User: The target is an HTH hxlR-type domain-containing protein. What site does this 64-residue minibinder occupy on it?

Target: MKGLVFAANCPSRKILLTLTSRWSVLILVALRDQRLRFNELKKLIDGISEKMLAQTLKLLEQDGFIFRQDYAEVPPRVDYQLTDFGREASDRLFDLTDWLENNISQLLEQQPRSDLVL

Starting binder: SDIIFIIYLILNVYMSYRLARFILEFKKKSKSKGDKKAEKEAKREAKEFMRRQDEVLEKILESQ

Predicted complex (target, then binder):
Amino acid sequence: MKGLVFAANCPSRKILLTLTSRWSVLILVALRDQRLRFNELKKLIDGISEKMLAQTLKLLEQDGFIFRQDYAEVPPRVDYQLTDFGREASDRLFDLTDWLENNISQLLEQQPRSDLVL
Amino acid sequence: SDIIFIIYLILNVYMSYRLARFILEFKKKSKSKGDKKAEKEAKREAKEFMRRQDEVLEKILESQ
């Protein structure tokens, strides 16, 4: 009895791929405690192209993880922030990574020596 | 395989989260010191991390 997330064409699978991608995680972390404009995100996230940043922000907005605020000013002012849903999702992802980090350290201390890397 | 898909997601999130923490901690240090040599090295390390991440994820996909 498998959940919908395991089906290859399931919409939740596509959302999970977006949510867990490298650029999405970096954006979510950057927005946890602040609102940021596009160029601020671009500067903060070294190595991301303008095209990739725009595409990732669009997907995150479409899936309801971030909110794009247009202040309707001259000159134009637009920034991004986490939605409540985005904050909850990122909290669960960070809890998972923190749990893994802590337990991997404990497991490595209890095992025979091995120079294995990820 | 569904198991491989889950492993891919978890590793991608885990590695991406660690990369994010490295970048944010460096940005804090860079503001307090303004060391351009350290900034250049940190960018190189982040780029290398991303390369390793891509290699790991590709190997997982190849196991399908």

Advisor: The site is mostly helical, taking in target residues from R13 to A30, around L44 and from L93 to E101, plus loop residues such as F6 and D46. The binder's first helix supplies most of the contacts, and its second lies near target R22. Every structure and effect on binding described here is computed, not measured.

User: What does the binder mutation I10L do?

Advisor: I10, in the first helix, only grazes target L96 and L100. The mutation is predicted to be harmless but brings no gain, so the starting design remains the running best. L10 has no lasting target contact. Elsewhere, binder Y17 gains contact with target V29 and D98, binder R21 forms a salt bridge with D98, and binder Y14 loses target L100, all to little net effect.

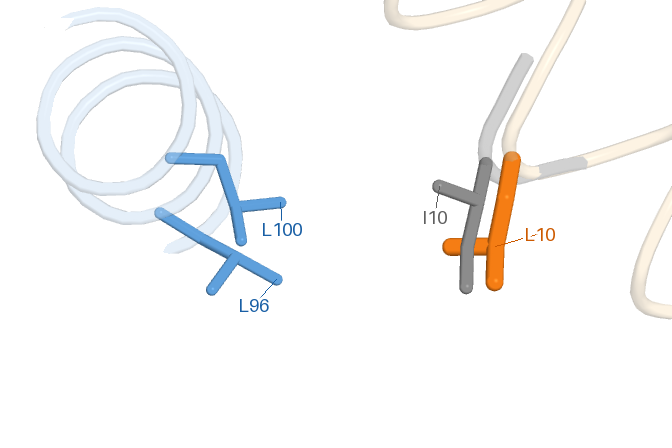
I10L near target L96 and L100, with the old side chain gray, the new one orange and target residues blue. Each close-up shows one of several predicted models, with close polar atoms joined by dashes; the text counts only contacts that most of the models share.

User: What about L9I?

Advisor: Binder L9, in the first helix, rests against target L16, L17 and T20. Isoleucine is predicted to be harmless, leaving the running best unchanged. It keeps those contacts, probably because it is similarly sized and hydrophobic. Binder F5 also gains target L16, while binder D2 loses its salt bridge with target R13.

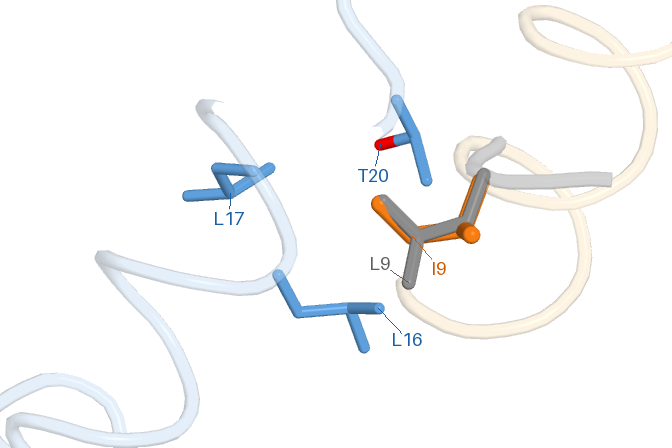
L9I beside target L16, L17 and T20.

User: How does Q53E fare?

Advisor: Q53, in the binder's second helix, hydrogen-bonds to target R22. This mutation is predicted to be very harmful and is dropped. The candidate cannot be placed reliably on the target, so no contacts explain the result. Glutamate might seem a natural partner for arginine, but the neutral amide may suit this spot better, next to the already acidic binder D54.

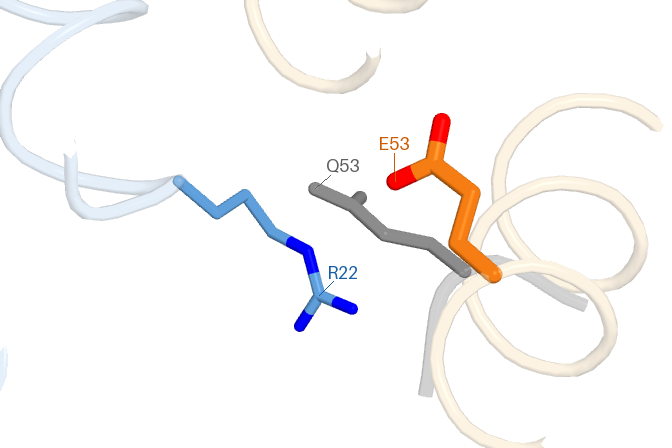
Q53E laid onto the earlier design's pose, with target R22.

User: And D2A?

Advisor: D2, at the start of the first helix, touches target F6 and forms a salt bridge with R13. Alanine is predicted to be harmful, so aspartate stays. A2 still touches F6 but cannot pair with R13. The lost charge may be responsible, although the L9I candidate loses that bridge without a clear cost.

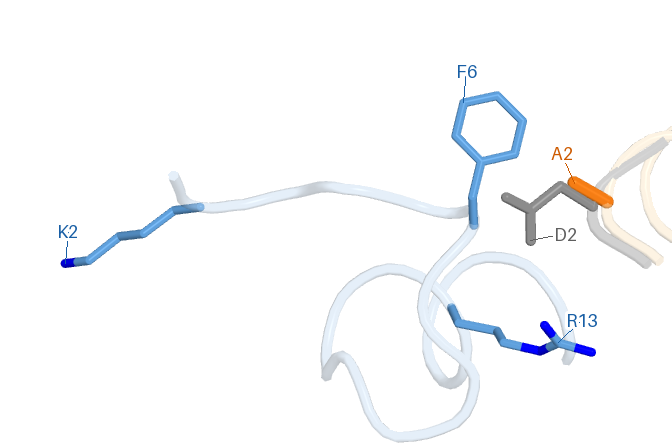
D2A with target F6 and R13.

User: What happens with Y14Q?

Advisor: Binder Y14, midway along the first helix, lies against target T97, L100, E101 and L118. The prediction is that this change is harmful, and it is not kept. Q14 retains only T97, suggesting that the broad ring covers surface glutamine cannot. Other contacts shift too, including loss of the hydrogen bond between binder Y17 and target D98.

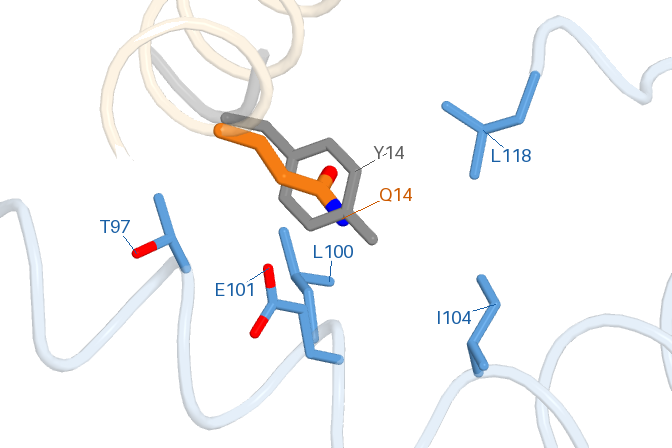
Y14Q among target T97, L100, E101 and L118.

User: What does L9D do?

Advisor: Binder L9 sits against target L16, L17 and T20. Aspartate there is predicted to be very harmful, and the running best stands. No dependable bound arrangement emerges. A likely reason is that burying a charge against leucines strips away its water without providing a partner.

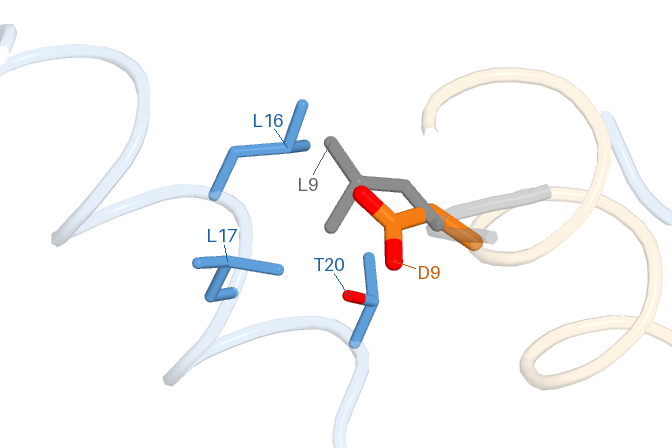
L9D beside target L16, L17 and T20.

User: How about L24Y?

Advisor: L24, late in the first helix, contacts target V29 and L44. The mutation is predicted to be helpful, and this candidate becomes the running best. Y24 keeps those contacts, adds target L26 and A30, and hydrogen-bonds to the backbone of L26. The larger ring probably fills this hydrophobic patch more fully while its hydroxyl finds a polar partner.

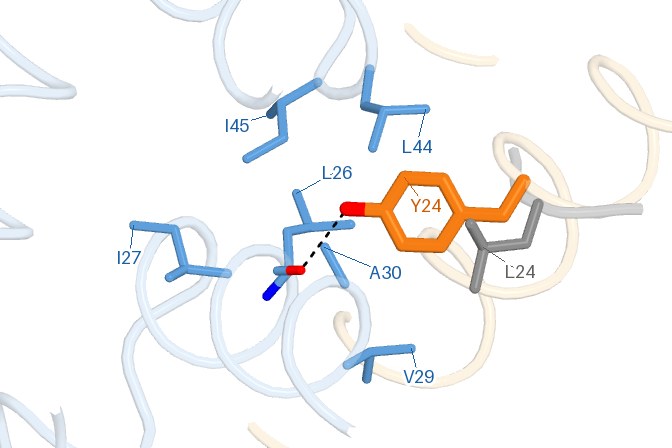
L24Y among target L26, V29, A30 and L44.

User: With Y24 carried forward, what does A20G do?

Advisor: Binder A20, a helical turn earlier, nestles against target L26 and V29. Glycine is predicted to be harmful and is not adopted. G20 only brushes L26. Removing the methyl group probably leaves a gap, and glycine may also make the helix less stable.

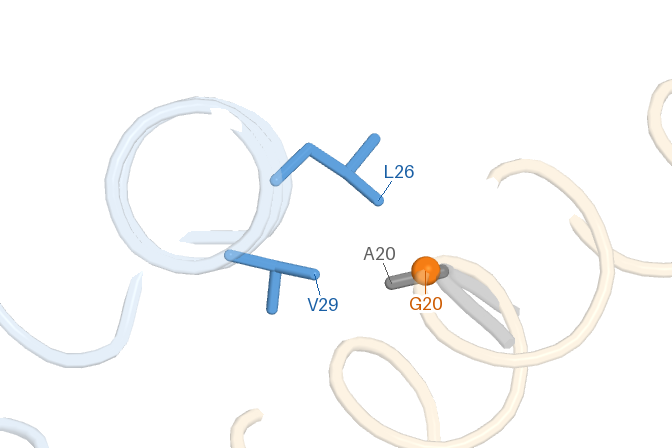
A20G with target L26 and V29.

User: And L9F?

Advisor: In the running best, binder L9 still meets target L16, L17 and T20. This substitution is predicted to be very harmful, so leucine stays. The candidate's position on the target is uncertain. Since isoleucine is tolerated and aspartate is not, the spot seems to need both hydrophobicity and a moderate size, which a rigid ring may exceed.

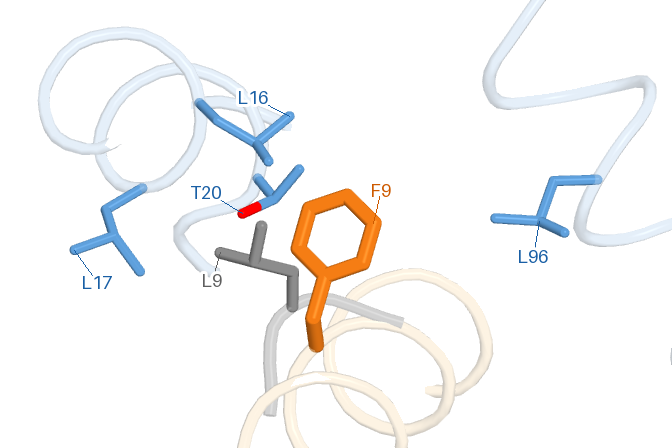
L9F near target L16, L17, T20 and L96.

User: What comes of Y17E?

Advisor: Y17, in the first helix, contacts target V29, F94 and T97 and hydrogen-bonds to D98. Predicted to be very harmful, the mutation is discarded. E17 keeps only F94, and binder Y8, L19 and Y24 lose their packing against target L17, R22 and L26, respectively. Glutamate probably covers the nonpolar surface poorly and may be repelled by target D98.

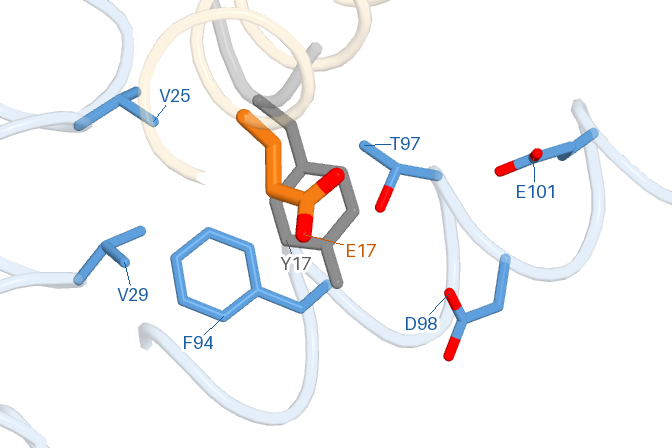
Y17E among target V29, F94, T97 and D98.

User: What about K43G?

Advisor: Binder K43, in the second helix, leans on target D46. The change is predicted to be harmless, with no benefit to alter the running best. G43 hardly reaches D46, which suggests that this lysine contact contributes little.

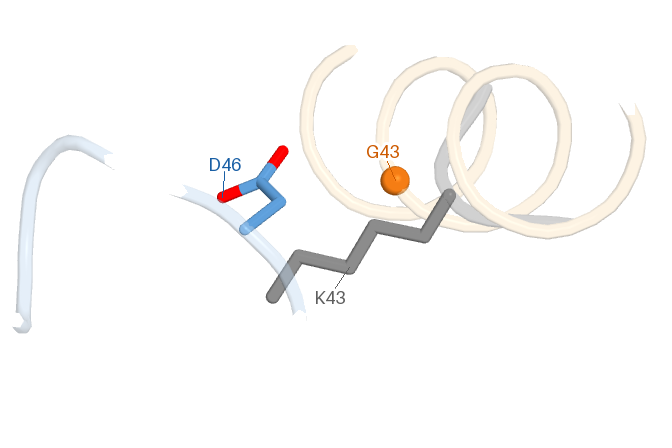
K43G with target D46.

User: How does Q53I turn out?

Advisor: Binder Q53 makes its hydrogen bond to target R22. Isoleucine is predicted to be very harmful and is left behind. The modelling yields no trustworthy complex. Isoleucine's side chain cannot hydrogen-bond, and glutamate fares badly too, so the position appears to favor a polar but uncharged group.

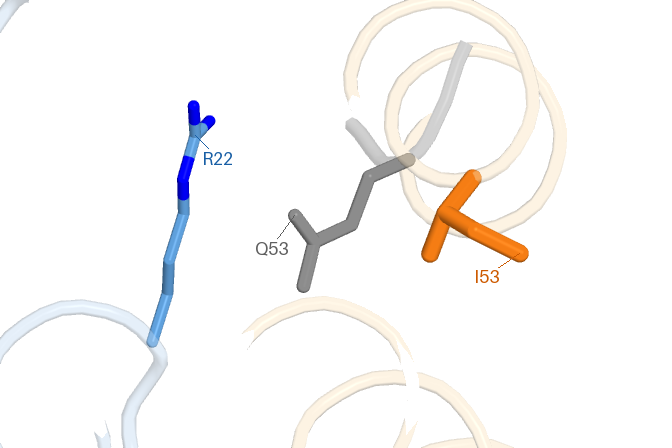
Q53I with target R22.

User: What happens with Y17Q?

Advisor: Binder Y17 lies across target V29, F94 and T97, with its hydroxyl bonded to D98. The predicted effect is very harmful, and tyrosine remains. This candidate has no reliable placement. Because glutamine is neutral, charge alone is unlikely to explain the results here, and loss of the ring is the common factor.

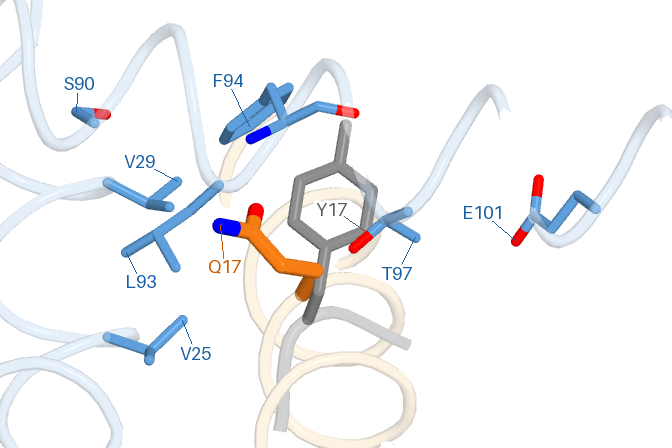
Y17Q near target V29, F94 and T97.

User: And Y17F?

Advisor: The same binder tyrosine touches target V29, F94 and T97 and bonds to D98. Phenylalanine is predicted to be harmless, roughly matching the running best without replacing it. F17 keeps the packing and gives up the hydrogen bond. Together with the other candidates at this position, that suggests the aromatic ring matters much more than the hydroxyl.

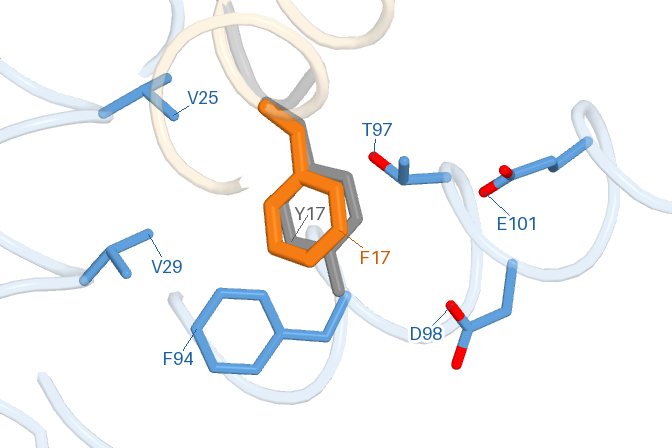
Y17F among target V29, F94, T97 and D98.

User: What does I6Y do?

Advisor: Binder I6, early in the first helix, touches F6 in a target loop. This swap is predicted to be harmless but no improvement, so it is not carried forward. Y6 only skims target F6, implying that close packing there is not critical.

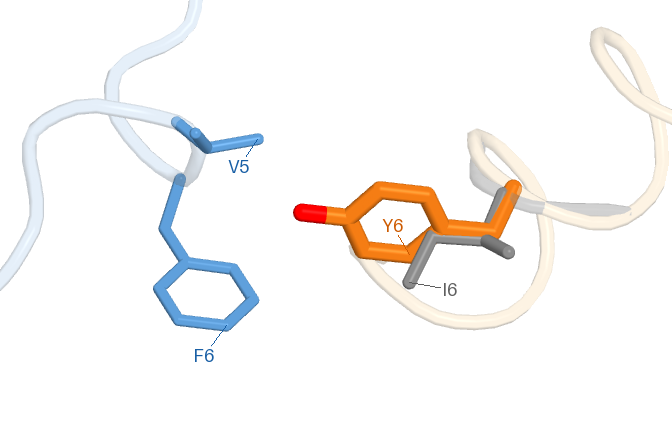
I6Y beside target V5 and F6.

User: How about I23K?

Advisor: I23, in the first helix, contacts target D46. Lysine is predicted to be very harmful, and the running best is unchanged. No convincing bound structure results, so the cause is unclear. A nearby aspartate does not guarantee a useful salt bridge, and isoleucine may provide nonpolar packing that lysine cannot replace.

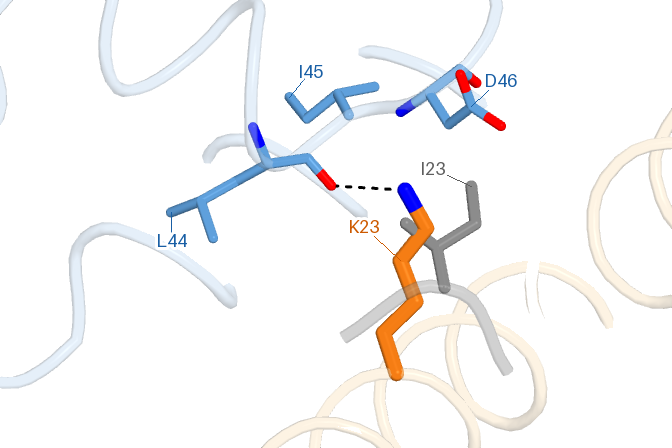
I23K near target L44, I45 and D46.

User: What comes of L11V?

Advisor: L11, in the binder's first helix, makes no consistent contact with the target. Valine is predicted to be helpful, and it joins Y24 in a new running best. V11 makes no consistent contact either, so the interface contacts do not explain the gain. A change in the binder's own packing is one possibility.

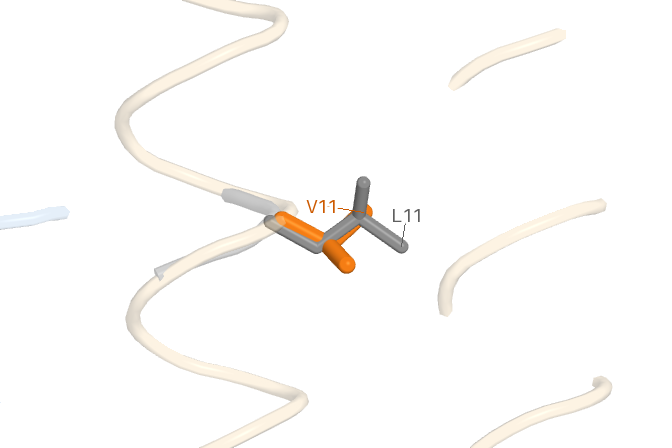
L11V, with no target residue close enough to be drawn.

User: And R52Y?

Advisor: R52, in the second helix, has no persistent partner on the target. The mutation is predicted to be harmless, making little difference, and is not kept. Y52 also lacks a partner, which may be why such a different side chain is tolerated.

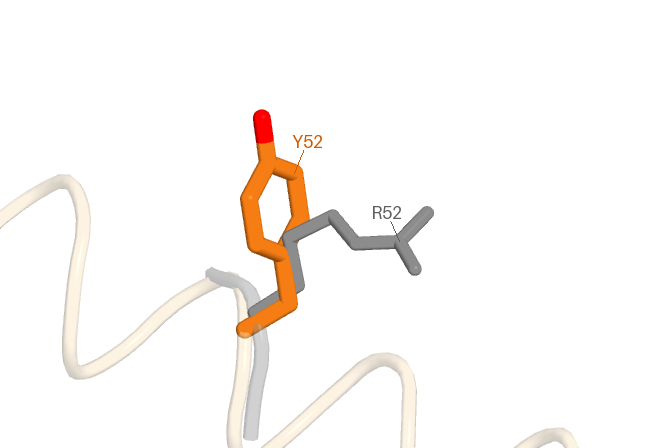
R52Y, with no target residue close enough to be drawn.

User: Which design is best overall?

Advisor: It is the starting binder with L11V and L24Y. It is predicted to bind better than the start, and its interface is modelled with confidence.

Final binder: SDIIFIIYLIVNVYMSYRLARFIYEFKKKSKSKGDKKAEKEAKREAKEFMRRQDEVLEKILESQ

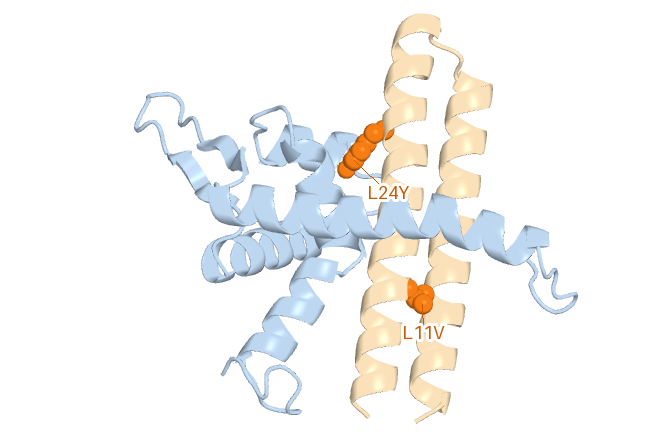
The whole final complex, with the target pale blue, the binder pale orange and the side chains changed by L11V and L24Y as orange spheres.

User: What does this target want from a binder?

Advisor: The predictions favor a helix whose hydrophobic side chains are sized to each patch. That means leucine or isoleucine at binder position 9 against target L16, L17 and T20, tyrosine at 14 near target T97 and E101, and an aromatic ring at 17 against target F94 and T97. Alanine at 20 and tyrosine at 24 suit the surface around target L26 and V29, with the tyrosine also bonding to the backbone.

On the second helix, they favor glutamine at 53 facing target R22, which binder M50 and D54 also engage, though neither is varied here. Valine at 11 and aspartate at 2 are preferred for less certain reasons, while positions 6, 10, 43 and 52 each tolerate the substitution tried.

The changes to avoid, by these predictions, are aspartate or phenylalanine at 9, flexible polar side chains in place of the rings at 14 and 17, glycine at 20, and isoleucine at 53. Lysine at 23 and glutamate at 53 are also strongly disfavored, even though each has an opposite charge nearby on the target.